How does an antibody grip a surface where charged and oily side chains lie side by side? This largely helical site on a bacterial ASCH domain-containing protein mixes lysines, arginines and glutamates with aromatic and aliphatic residues. A binder has to cover the nonpolar parts while compensating for any charge it takes out of water.

The target sequence is: MPVFNFLKQFADKVERGEKRQTIRAKRRDGRNSRVGDKLYLYTGMRTKSCRKLGAVICTSVQQITIDRHGINIDGVWLLRQEEVQLAIADGFEGIYEMKCFFNKEHGLPFEGLLYKW

The starting antibody Fv is: VH: EVQLLESGGGLVQPGGSLRLSCAASGFTGDDYLLSWVRQAPGKGLEWVSSILVALDETYYADSVKGRFTISRDNSKNTLYLQMNSLRAEDTAVYYCARYLLLPKNPSDPGHVWGQGTTVTVSS VL: QAVLTQPASLSASPGASASLTCTLRSGVNVGGYIIYWYQQKPGSPPQYLLRYYSESDKQQGSGVPSRFSGSKDASANAGILLISGLQSEDEADYYCMILYGDDQVFGGGTKLTVL

Backbone model:
């Protein structure tokens, strides 16, 4: 049952359908969500402010690496403009905020999966 | 109260050097971008350089690469711009600016500018 | 061609509205960028007004009156700053900005005159 929890700063964009992607660390057990899976989207899980944002069908799963010098998706390094567009699509103001966010939450380099719906 | 105060401007001959300073106060942490933006007399705003504090990464406009160096003193919360090989076209008011990248604190103004310091490059 | 283009000047009457445009060059789609707006009065540093990406992703600067608002015109490939209920203190230069690659790119600025 793939459930994704979103921080408050992203929740409204997800609910309105303006943010249609998420970047997550790989699970240690390897049971990551796959294309075709129904994804259940929430904010405030395990709190009184818990709210369902929606349920969607996963259309894409790609490997992603975020490091100090660039972003790699499925072995291909993004151009700088593509990095900015990815960051905005993920709910950030740009690549600077995205780098800071992932550095704080996970440390750089970060390796994970890019889910789209 | 987030405040930025620039200093170090002045009159310098072409080929000379200056170091600008920007004293920052009223905020902590490393979740921001610090920038130098300049404005030539009667002209618009032109980005010069930035430092991404959390990662200590620096960025420069093409017009200043190799001549200007942005840096910061962590212990004094001070941003610097070392300007070498100055040219007449570098004449401008230089502003220090900060914008908050992470935390979505509504009481933080987000983008803050200093009052500027004037650099004049003239024979 | 400049990445951002703004008209050099605009005039409007007190109490009216002014619509300031920030046009992105061909090949740079306004829909993919956050448009930042700044006000600069004579002799003063710029001040942040607001940023706009979409109706669900926008931010008003601290202390900026609600009569300032942002939007986009997709057909014109432009960001828009709307100032309603114009007051004499709104007479200023207005700049748009986008983060473009590693750069902060400013428009050339619009001088708003309130007559």
């Amino acid at each position: 049952m793939p459930v994704f929890n979103f921080l408050k700063q992203f929740a409204d964009k997800v609910e309105r359908g303006e943010k249609r992607q998420t970047i997550r660390a790989k699970r240690r057990d390897g049971r990551n969500s796959r294309v075709g899976d129904k994804l259940y989207l929430y904010t405030g899980m395990r709190t009184k402010s818990c709210r369902k944002l929606g349920a969607v069908i996963c259309t894409s799963v790609q490997q992603i690496t975020i490091d100090r010098h660039g972003i790699n998706i499925d072995g291909v390094w993004l151009l700088r403009q593509e990095e900015v567009q990815l960051a905005i699509a993920d709910g950030f103001e740009g690549i600077y905020e995205m780098k800071c966010f992932f550095n704080k939450e996970h440390g750089l380099p970060f390796e994970g999966l890019l889910y789209k719906w | 109260e987030v405040q930025l105060l620039e200093s170090g401007g002045g009159l310098v001959q072409p080929g000379g050097s200056l170091r600008l300073s920007c004293a920052a106060s009223g905020f902590t942490g490393d979740d921001y971008l610090l920038s130098w933006v300049r404005q030539a007399p009667g002209k618009g705003l032109e980005w010069v350089s930035s430092i991404l504090v959390a990662l200590d990464e620096t960025y420069y406009a093409d017009s200043v690469k190799g001549r200007f160096t942005i840096s910061r003193d962590n212990s004094k919360n001070t941003l610097y711009l070392q300007m070498n090989s100055l040219r007449a076209e570098d004449t401008a008011v230089y502003y220090c600016a900060r914008y908050l990248l992470l935390p979505k604190n509504p009481s933080d103004p987000g983008h803050v500018w200093g009052q500027g310091t004037t650099v004049t490059v003239s024979s | 061609q400049a990445v951002l283009t703004q008209p050099a000047s605009l005039s409007a009457s007190p109490g009216a509205s002014a619509s300031l445009t920030c046009t992105l060059r061909s090949g740079v789609n306004v829909g993919g960028y956050i448009i930042y707006w700044y006000q600069q009065k004579p002799g003063s540093p710029p001040q942040y007004l607001l940023r706009y990406y979409s109706e669900s992703d926008k931010q008003q600067g601290s202390g900026v009156p609600s009569r300032f608002s942002g939007s986009k015109d997709a057909s014109a490939n432009a960001g828009i700053l709307l100032i309603s209920g114009l007051q004499s203190e709104d007479e200023a230069d207005y700049y748009c900005m986008i983060l473009y690659g590693d750069d902060q790119v400013f428009g050339g600025g619009t001088k708003l005159t309130v007559l």

Residues are numbered sequentially along each chain, and those of the binder are marked VH or VL. All structures and outcomes here come from computing and comparing predicted interfaces, and none is measured. Each round makes a change to the best design so far, called the reference.

What happens with valine in place of VH Leu102, in CDR-H3? The design ranks worse, and leucine stays. Leucine rests against the target's Glu97, Cys100, Phe101 and Lys104, whereas the valine design cannot be placed reliably enough to read its contacts. Valine is shorter and branches closer to the backbone, so it may fail to reach this patch.

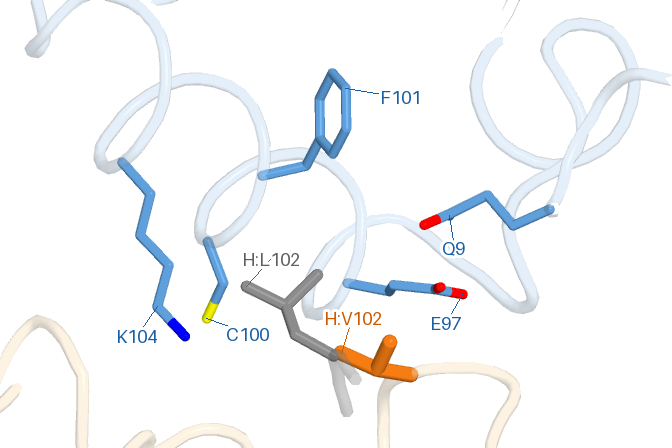
Valine (orange) in place of VH Leu102 (gray), with target Gln9, Glu97, Cys100, Phe101 and Lys104 in blue. Here and below, any dashes link polar atoms that lie close in one sampled model; the text follows the consensus of the predictions, so the two can differ.

How does threonine fare in place of VL Ser54, in CDR-L2? It ranks about level with the reference and is not kept. Serine hydrogen bonds to target Glu18, which threonine only grazes despite also having a hydroxyl. Elsewhere, VH Glu57 gains a salt bridge to target Arg68 and VL Tyr33 loses its hydrogen bond to target Gln81, so gains and losses may cancel.

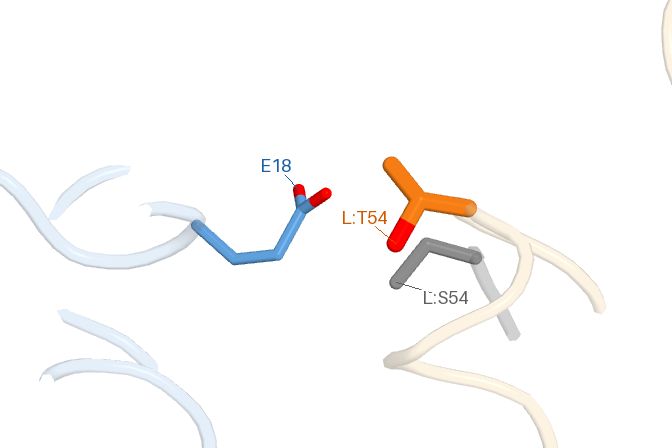
Threonine in place of VL Ser54, with target Glu18.

Does leucine in place of VL Ile34, in CDR-L1, make a difference? The computed effect is neutral, so isoleucine remains. Both isomers lie against target Glu93, suggesting that either shape serves. VL Leu99 picks up contact with target Tyr96, while the bond from VL Tyr33 to target Gln81 disappears.

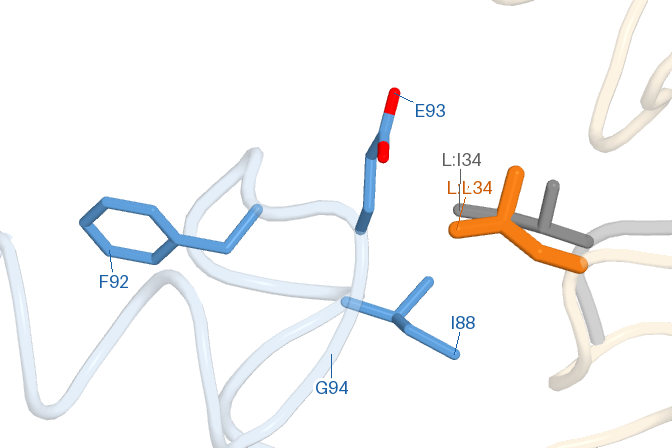
Leucine in place of VL Ile34, with target Ile88, Phe92, Glu93 and Gly94.

What about tyrosine in place of VL Ser54? This change is computed to be unfavorable and is dropped. No dependable arrangement of the complex emerges, so the fate of the hydrogen bond to target Glu18 is unknown. Since threonine is tolerated, a reasonable inference is that the position suits a small hydroxyl side chain better than a bulky ring.

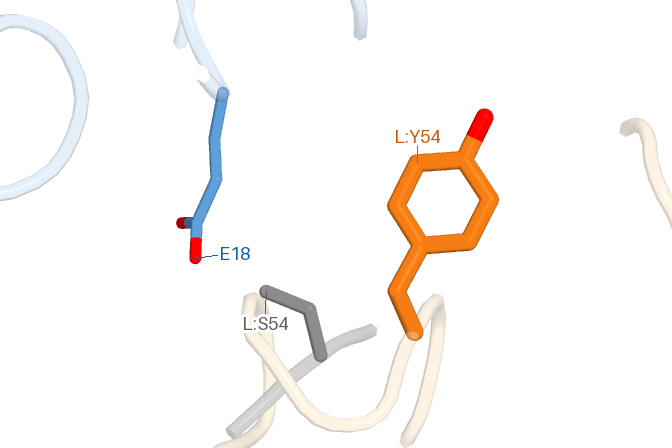
Tyrosine in place of VL Ser54, with target Glu18.

What follows from aspartate in place of VL Gly32, in CDR-L1? The ranking hardly moves, and the reference stands. Glycine hydrogen bonds to target Gln85 through the backbone; aspartate also bonds to that residue and lies against it. The added contact may only repay the cost of partly drying a carboxylate.

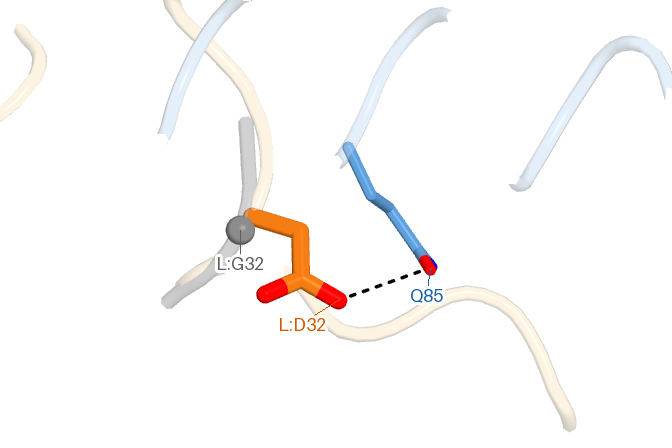
Aspartate in place of VL Gly32, with target Gln85.

How does the design respond to arginine in place of VH Gly110, in CDR-H3? It ranks far better and becomes the reference. Glycine has no lasting contact with the target, but arginine forms a salt bridge with target Glu93, which VL Tyr36 and VL Arg51 already engage. A long, positive side chain reaching this carboxylate from an unused position probably explains the gain. Meanwhile, contact with target Cys100 passes from VH Leu52 to VH Asp31.

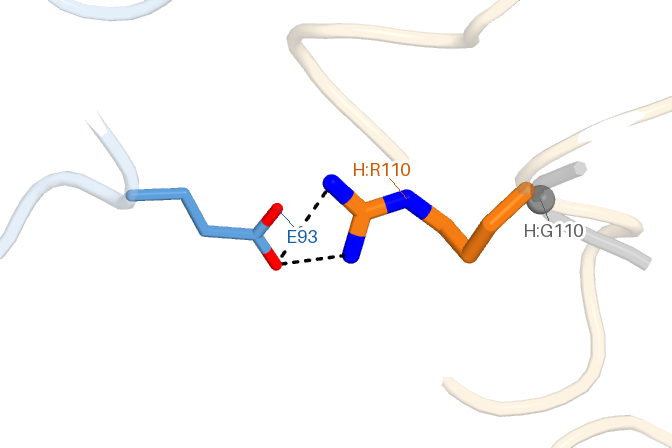
Arginine in place of VH Gly110, with target Glu93.

What does isoleucine do in place of VL Asp102, in CDR-L3? The change is computed to be favorable and is carried forward with the arginine. Aspartate's salt bridge to target Arg80 is gone, as is a contact between VH Leu52 and target Lys99. Yet isoleucine still leans on Arg80 and keeps the backbone hydrogen bond to target Tyr96. Surface salt bridges often contribute little because water competes for both partners, so nonpolar contact with the arginine may be worth more here.

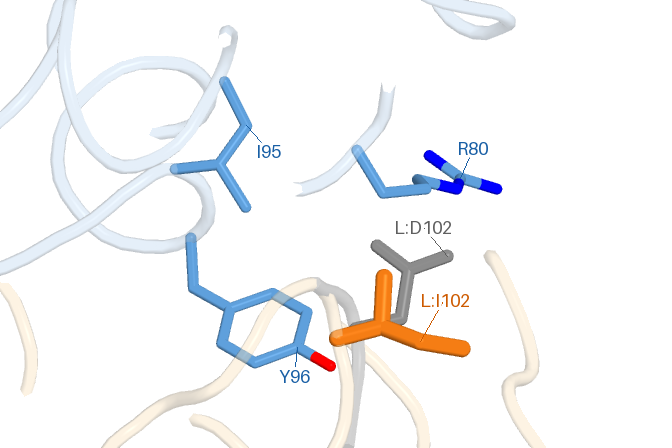
Isoleucine in place of VL Asp102, with target Arg80, Ile95 and Tyr96.

And leucine in place of VH Glu57, in CDR-H2? This round ends about even, and glutamate is retained. Leucine preserves the contact with target Arg68 but gives up the salt bridge to target Lys99. That bridge appears dispensable, although exchanging an acid for a hydrocarbon brings no advantage at this position.

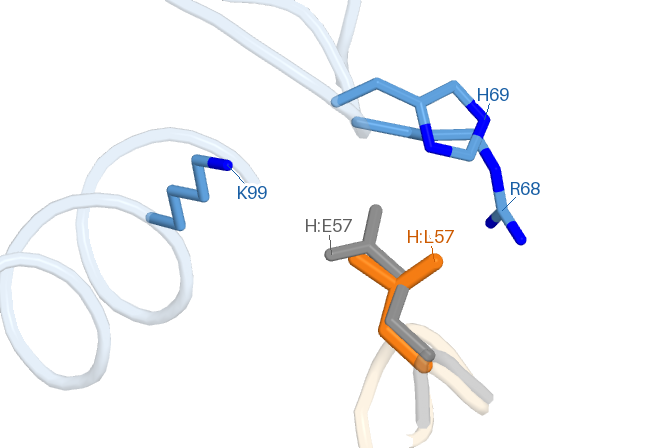
Leucine in place of VH Glu57, with target Arg68, His69 and Lys99.

On the present reference, what comes of threonine in place of VL Ser54? The rank is essentially unchanged, and serine stays. The hydrogen bond to target Glu18 again dwindles to a faint touch, which suggests that the interface depends little on it.

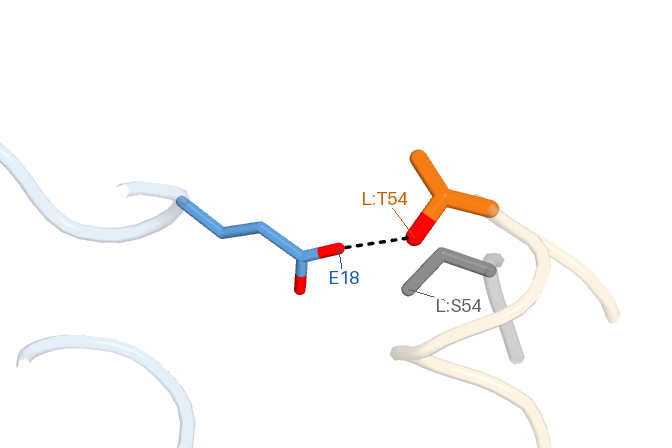
Threonine in place of VL Ser54, shown with target Glu18.

What is the effect of glutamate in place of VL Arg51, a framework residue? The design ranks about the same, and the change is not adopted. Arginine lies against target Glu93 and forms a salt bridge with it, while glutamate makes no persistent target contact. Also lost are the bridge from VH Arg110 to target Glu93, the contact of VH Leu101 with target Glu97, and the bond from VL Gly32 to target Gln85.

In exchange, VH Leu52 meets target Lys99, VH Tyr59 meets target Arg80, and VH Ala54 gains a backbone hydrogen bond to target Arg68. The binder seems to shift toward CDR-H2, which may compensate, though the contacts do not fully explain why such losses cost so little.

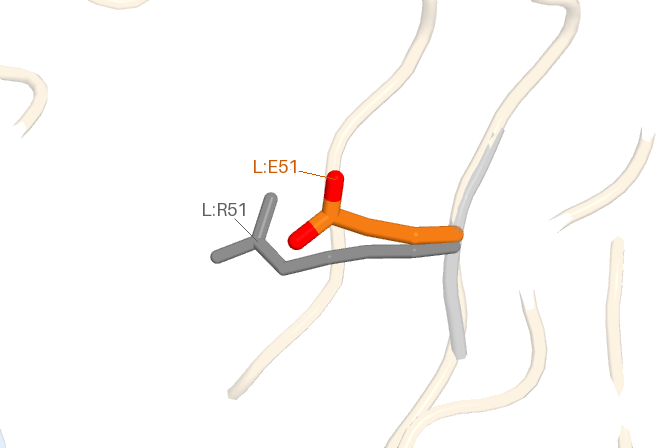
Glutamate in place of VL Arg51, with the earlier binder overlaid on the new pose.

How does glutamine do in place of VH Tyr99, in CDR-H3? It ranks worse, so tyrosine is kept. In the reference, tyrosine hydrogen bonds to target Glu93, whereas glutamine scarcely reaches it. Glutamine can donate hydrogen bonds too, but it probably lacks the length and rigidity with which the ring positions its hydroxyl.

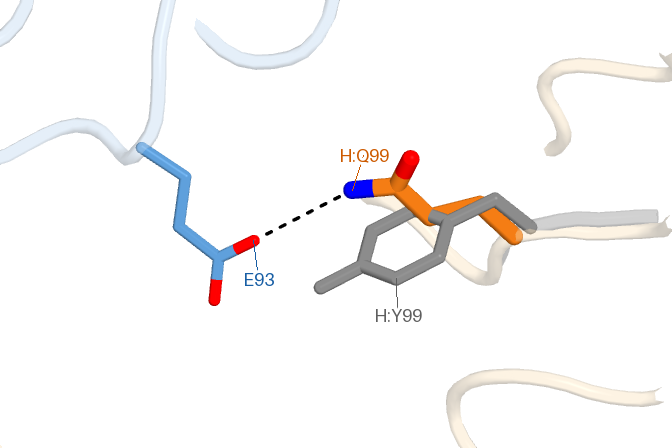
Glutamine in place of VH Tyr99, with target Glu93.

Does asparagine in place of VH Asp30, in CDR-H1, alter the ranking? It makes no appreciable difference, and aspartate remains. The salt bridge to target Lys104 vanishes, and the neutral amide merely brushes target Cys100. Neighboring VH Asp31 can also pair with that lysine, which may make the charge at VH position 30 redundant.

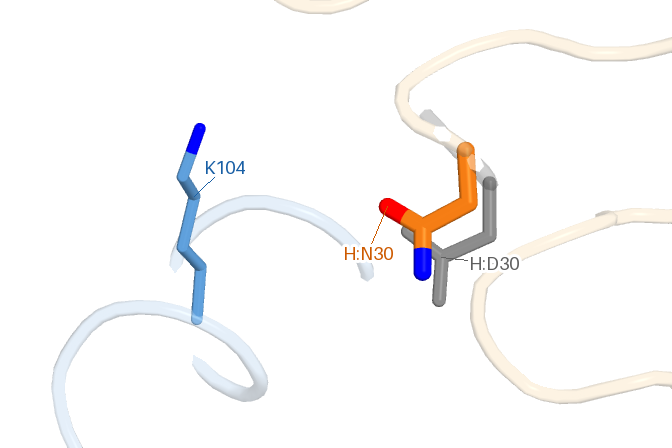
Asparagine in place of VH Asp30, with target Lys104.

Where does glutamate in place of VL Ile102 leave the design? It ranks worse than the reference, which keeps its isoleucine. Glutamate retains the contact with target Arg80 and the backbone bond to target Tyr96, and adds salt bridges to target Arg80 and Lys99; VH Leu52 also regains contact with that lysine. However, the new carboxylate sits close to target Glu83. Repulsion may contribute, and since both acids rank below isoleucine here, so may the cost of removing water from a charge.

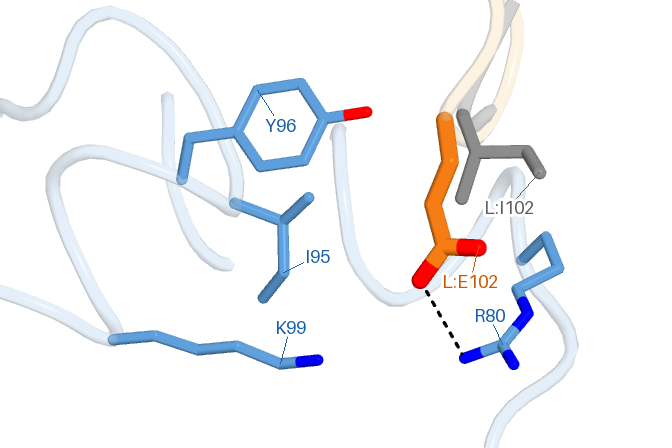
Glutamate in place of VL Ile102, with target Arg80, Ile95, Tyr96 and Lys99.

What results from histidine in place of VL Tyr53, in CDR-L2? This change is computed to be favorable and joins the reference. Both rings rest on target Ile88, so the contacts leave the improvement unexplained. The smaller ring may simply fit this spot more comfortably.

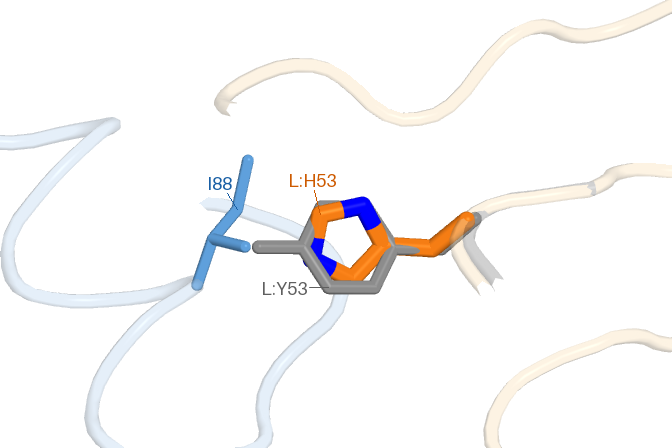
Histidine in place of VL Tyr53, with target Ile88.

How about tyrosine in place of VL Leu99, in CDR-L3? The outcome is a near tie, and leucine stays. Leucine only skims target Val84, Glu93 and Gly94, while tyrosine settles against target Tyr96. Other binder residues already cover that ring, so further contact may add little.

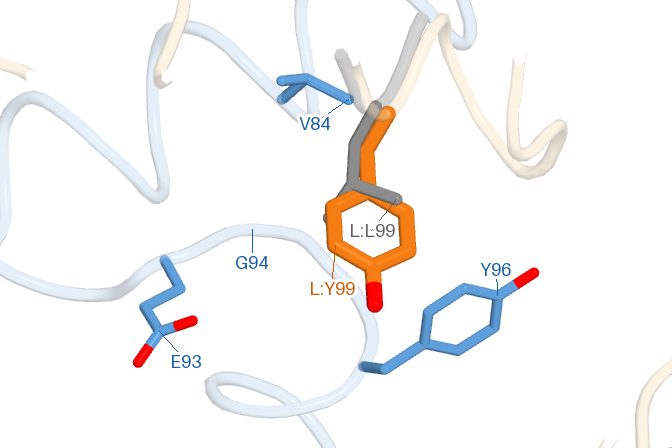
Tyrosine in place of VL Leu99, with target Val84, Glu93, Gly94 and Tyr96.

With histidine now next door, how does threonine fare in place of VL Ser54? It is computed to be neutral and is left out. This time threonine keeps the hydrogen bond to target Glu18 and also presses against that residue. Threonine thus ties with serine whether or not the bond forms, again suggesting that the bond counts for little.

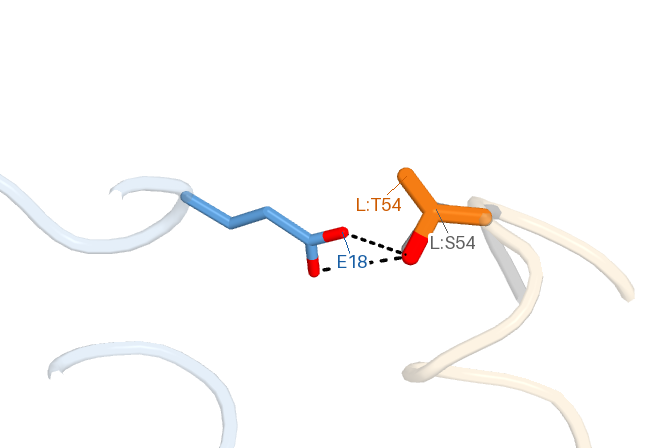
Threonine in place of VL Ser54, alongside target Glu18.

The best design overall carries arginine in place of VH Gly110, isoleucine in place of VL Asp102 and histidine in place of VL Tyr53. It ranks far better than the start, and its interface is predicted with confidence.

Its sequence is: VH: EVQLLESGGGLVQPGGSLRLSCAASGFTGDDYLLSWVRQAPGKGLEWVSSILVALDETYYADSVKGRFTISRDNSKNTLYLQMNSLRAEDTAVYYCARYLLLPKNPSDPRHVWGQGTTVTVSS VL: QAVLTQPASLSASPGASASLTCTLRSGVNVGGYIIYWYQQKPGSPPQYLLRYHSESDKQQGSGVPSRFSGSKDASANAGILLISGLQSEDEADYYCMILYGIDQVFGGGTKLTVL

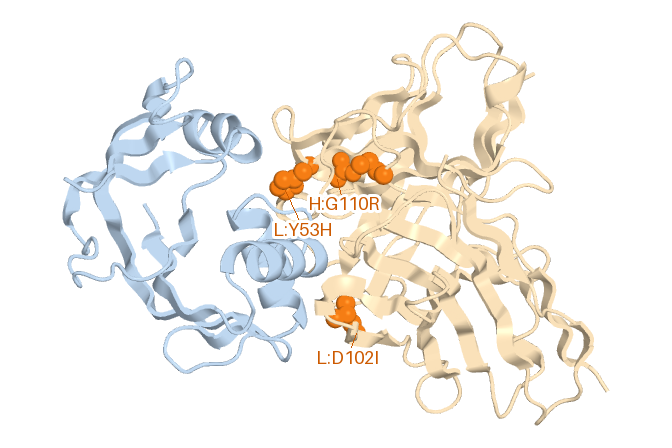
The whole final complex, with the target pale blue, the binder pale orange and the side chains that differ from the start as orange spheres.

What, then, does this target want from a binder? Above all, the predictions favor long, positive or hydrogen-bonding side chains around target Glu93. VH Arg110 brings the largest gain, and VH Tyr99 outranks glutamine. VL Tyr36 and VL Arg51 complete the group, although reversing the latter's charge is tolerated.

They also favor nonpolar contact: leucine at VH 102 against target Cys100 and Phe101, and isoleucine at VL 102 against target Arg80. Over target Ile88, histidine is preferred to tyrosine at VL 53. In the modelled complex, VH Leu33, Leu52, Tyr59 and Leu101 surround target Tyr96, and VH Leu55 lies among target Arg68, Lys99, Asn103 and Leu108, though no round tests these binder positions.

The predictions disfavor valine at VH 102, a bulky ring at VL 54, where serine or threonine serves, and an acid at VL 102, even when it forms salt bridges. They are indifferent to the bridges from VH Asp30 and VH Glu57, so on this surface the computed value of a charge pair depends on where it sits.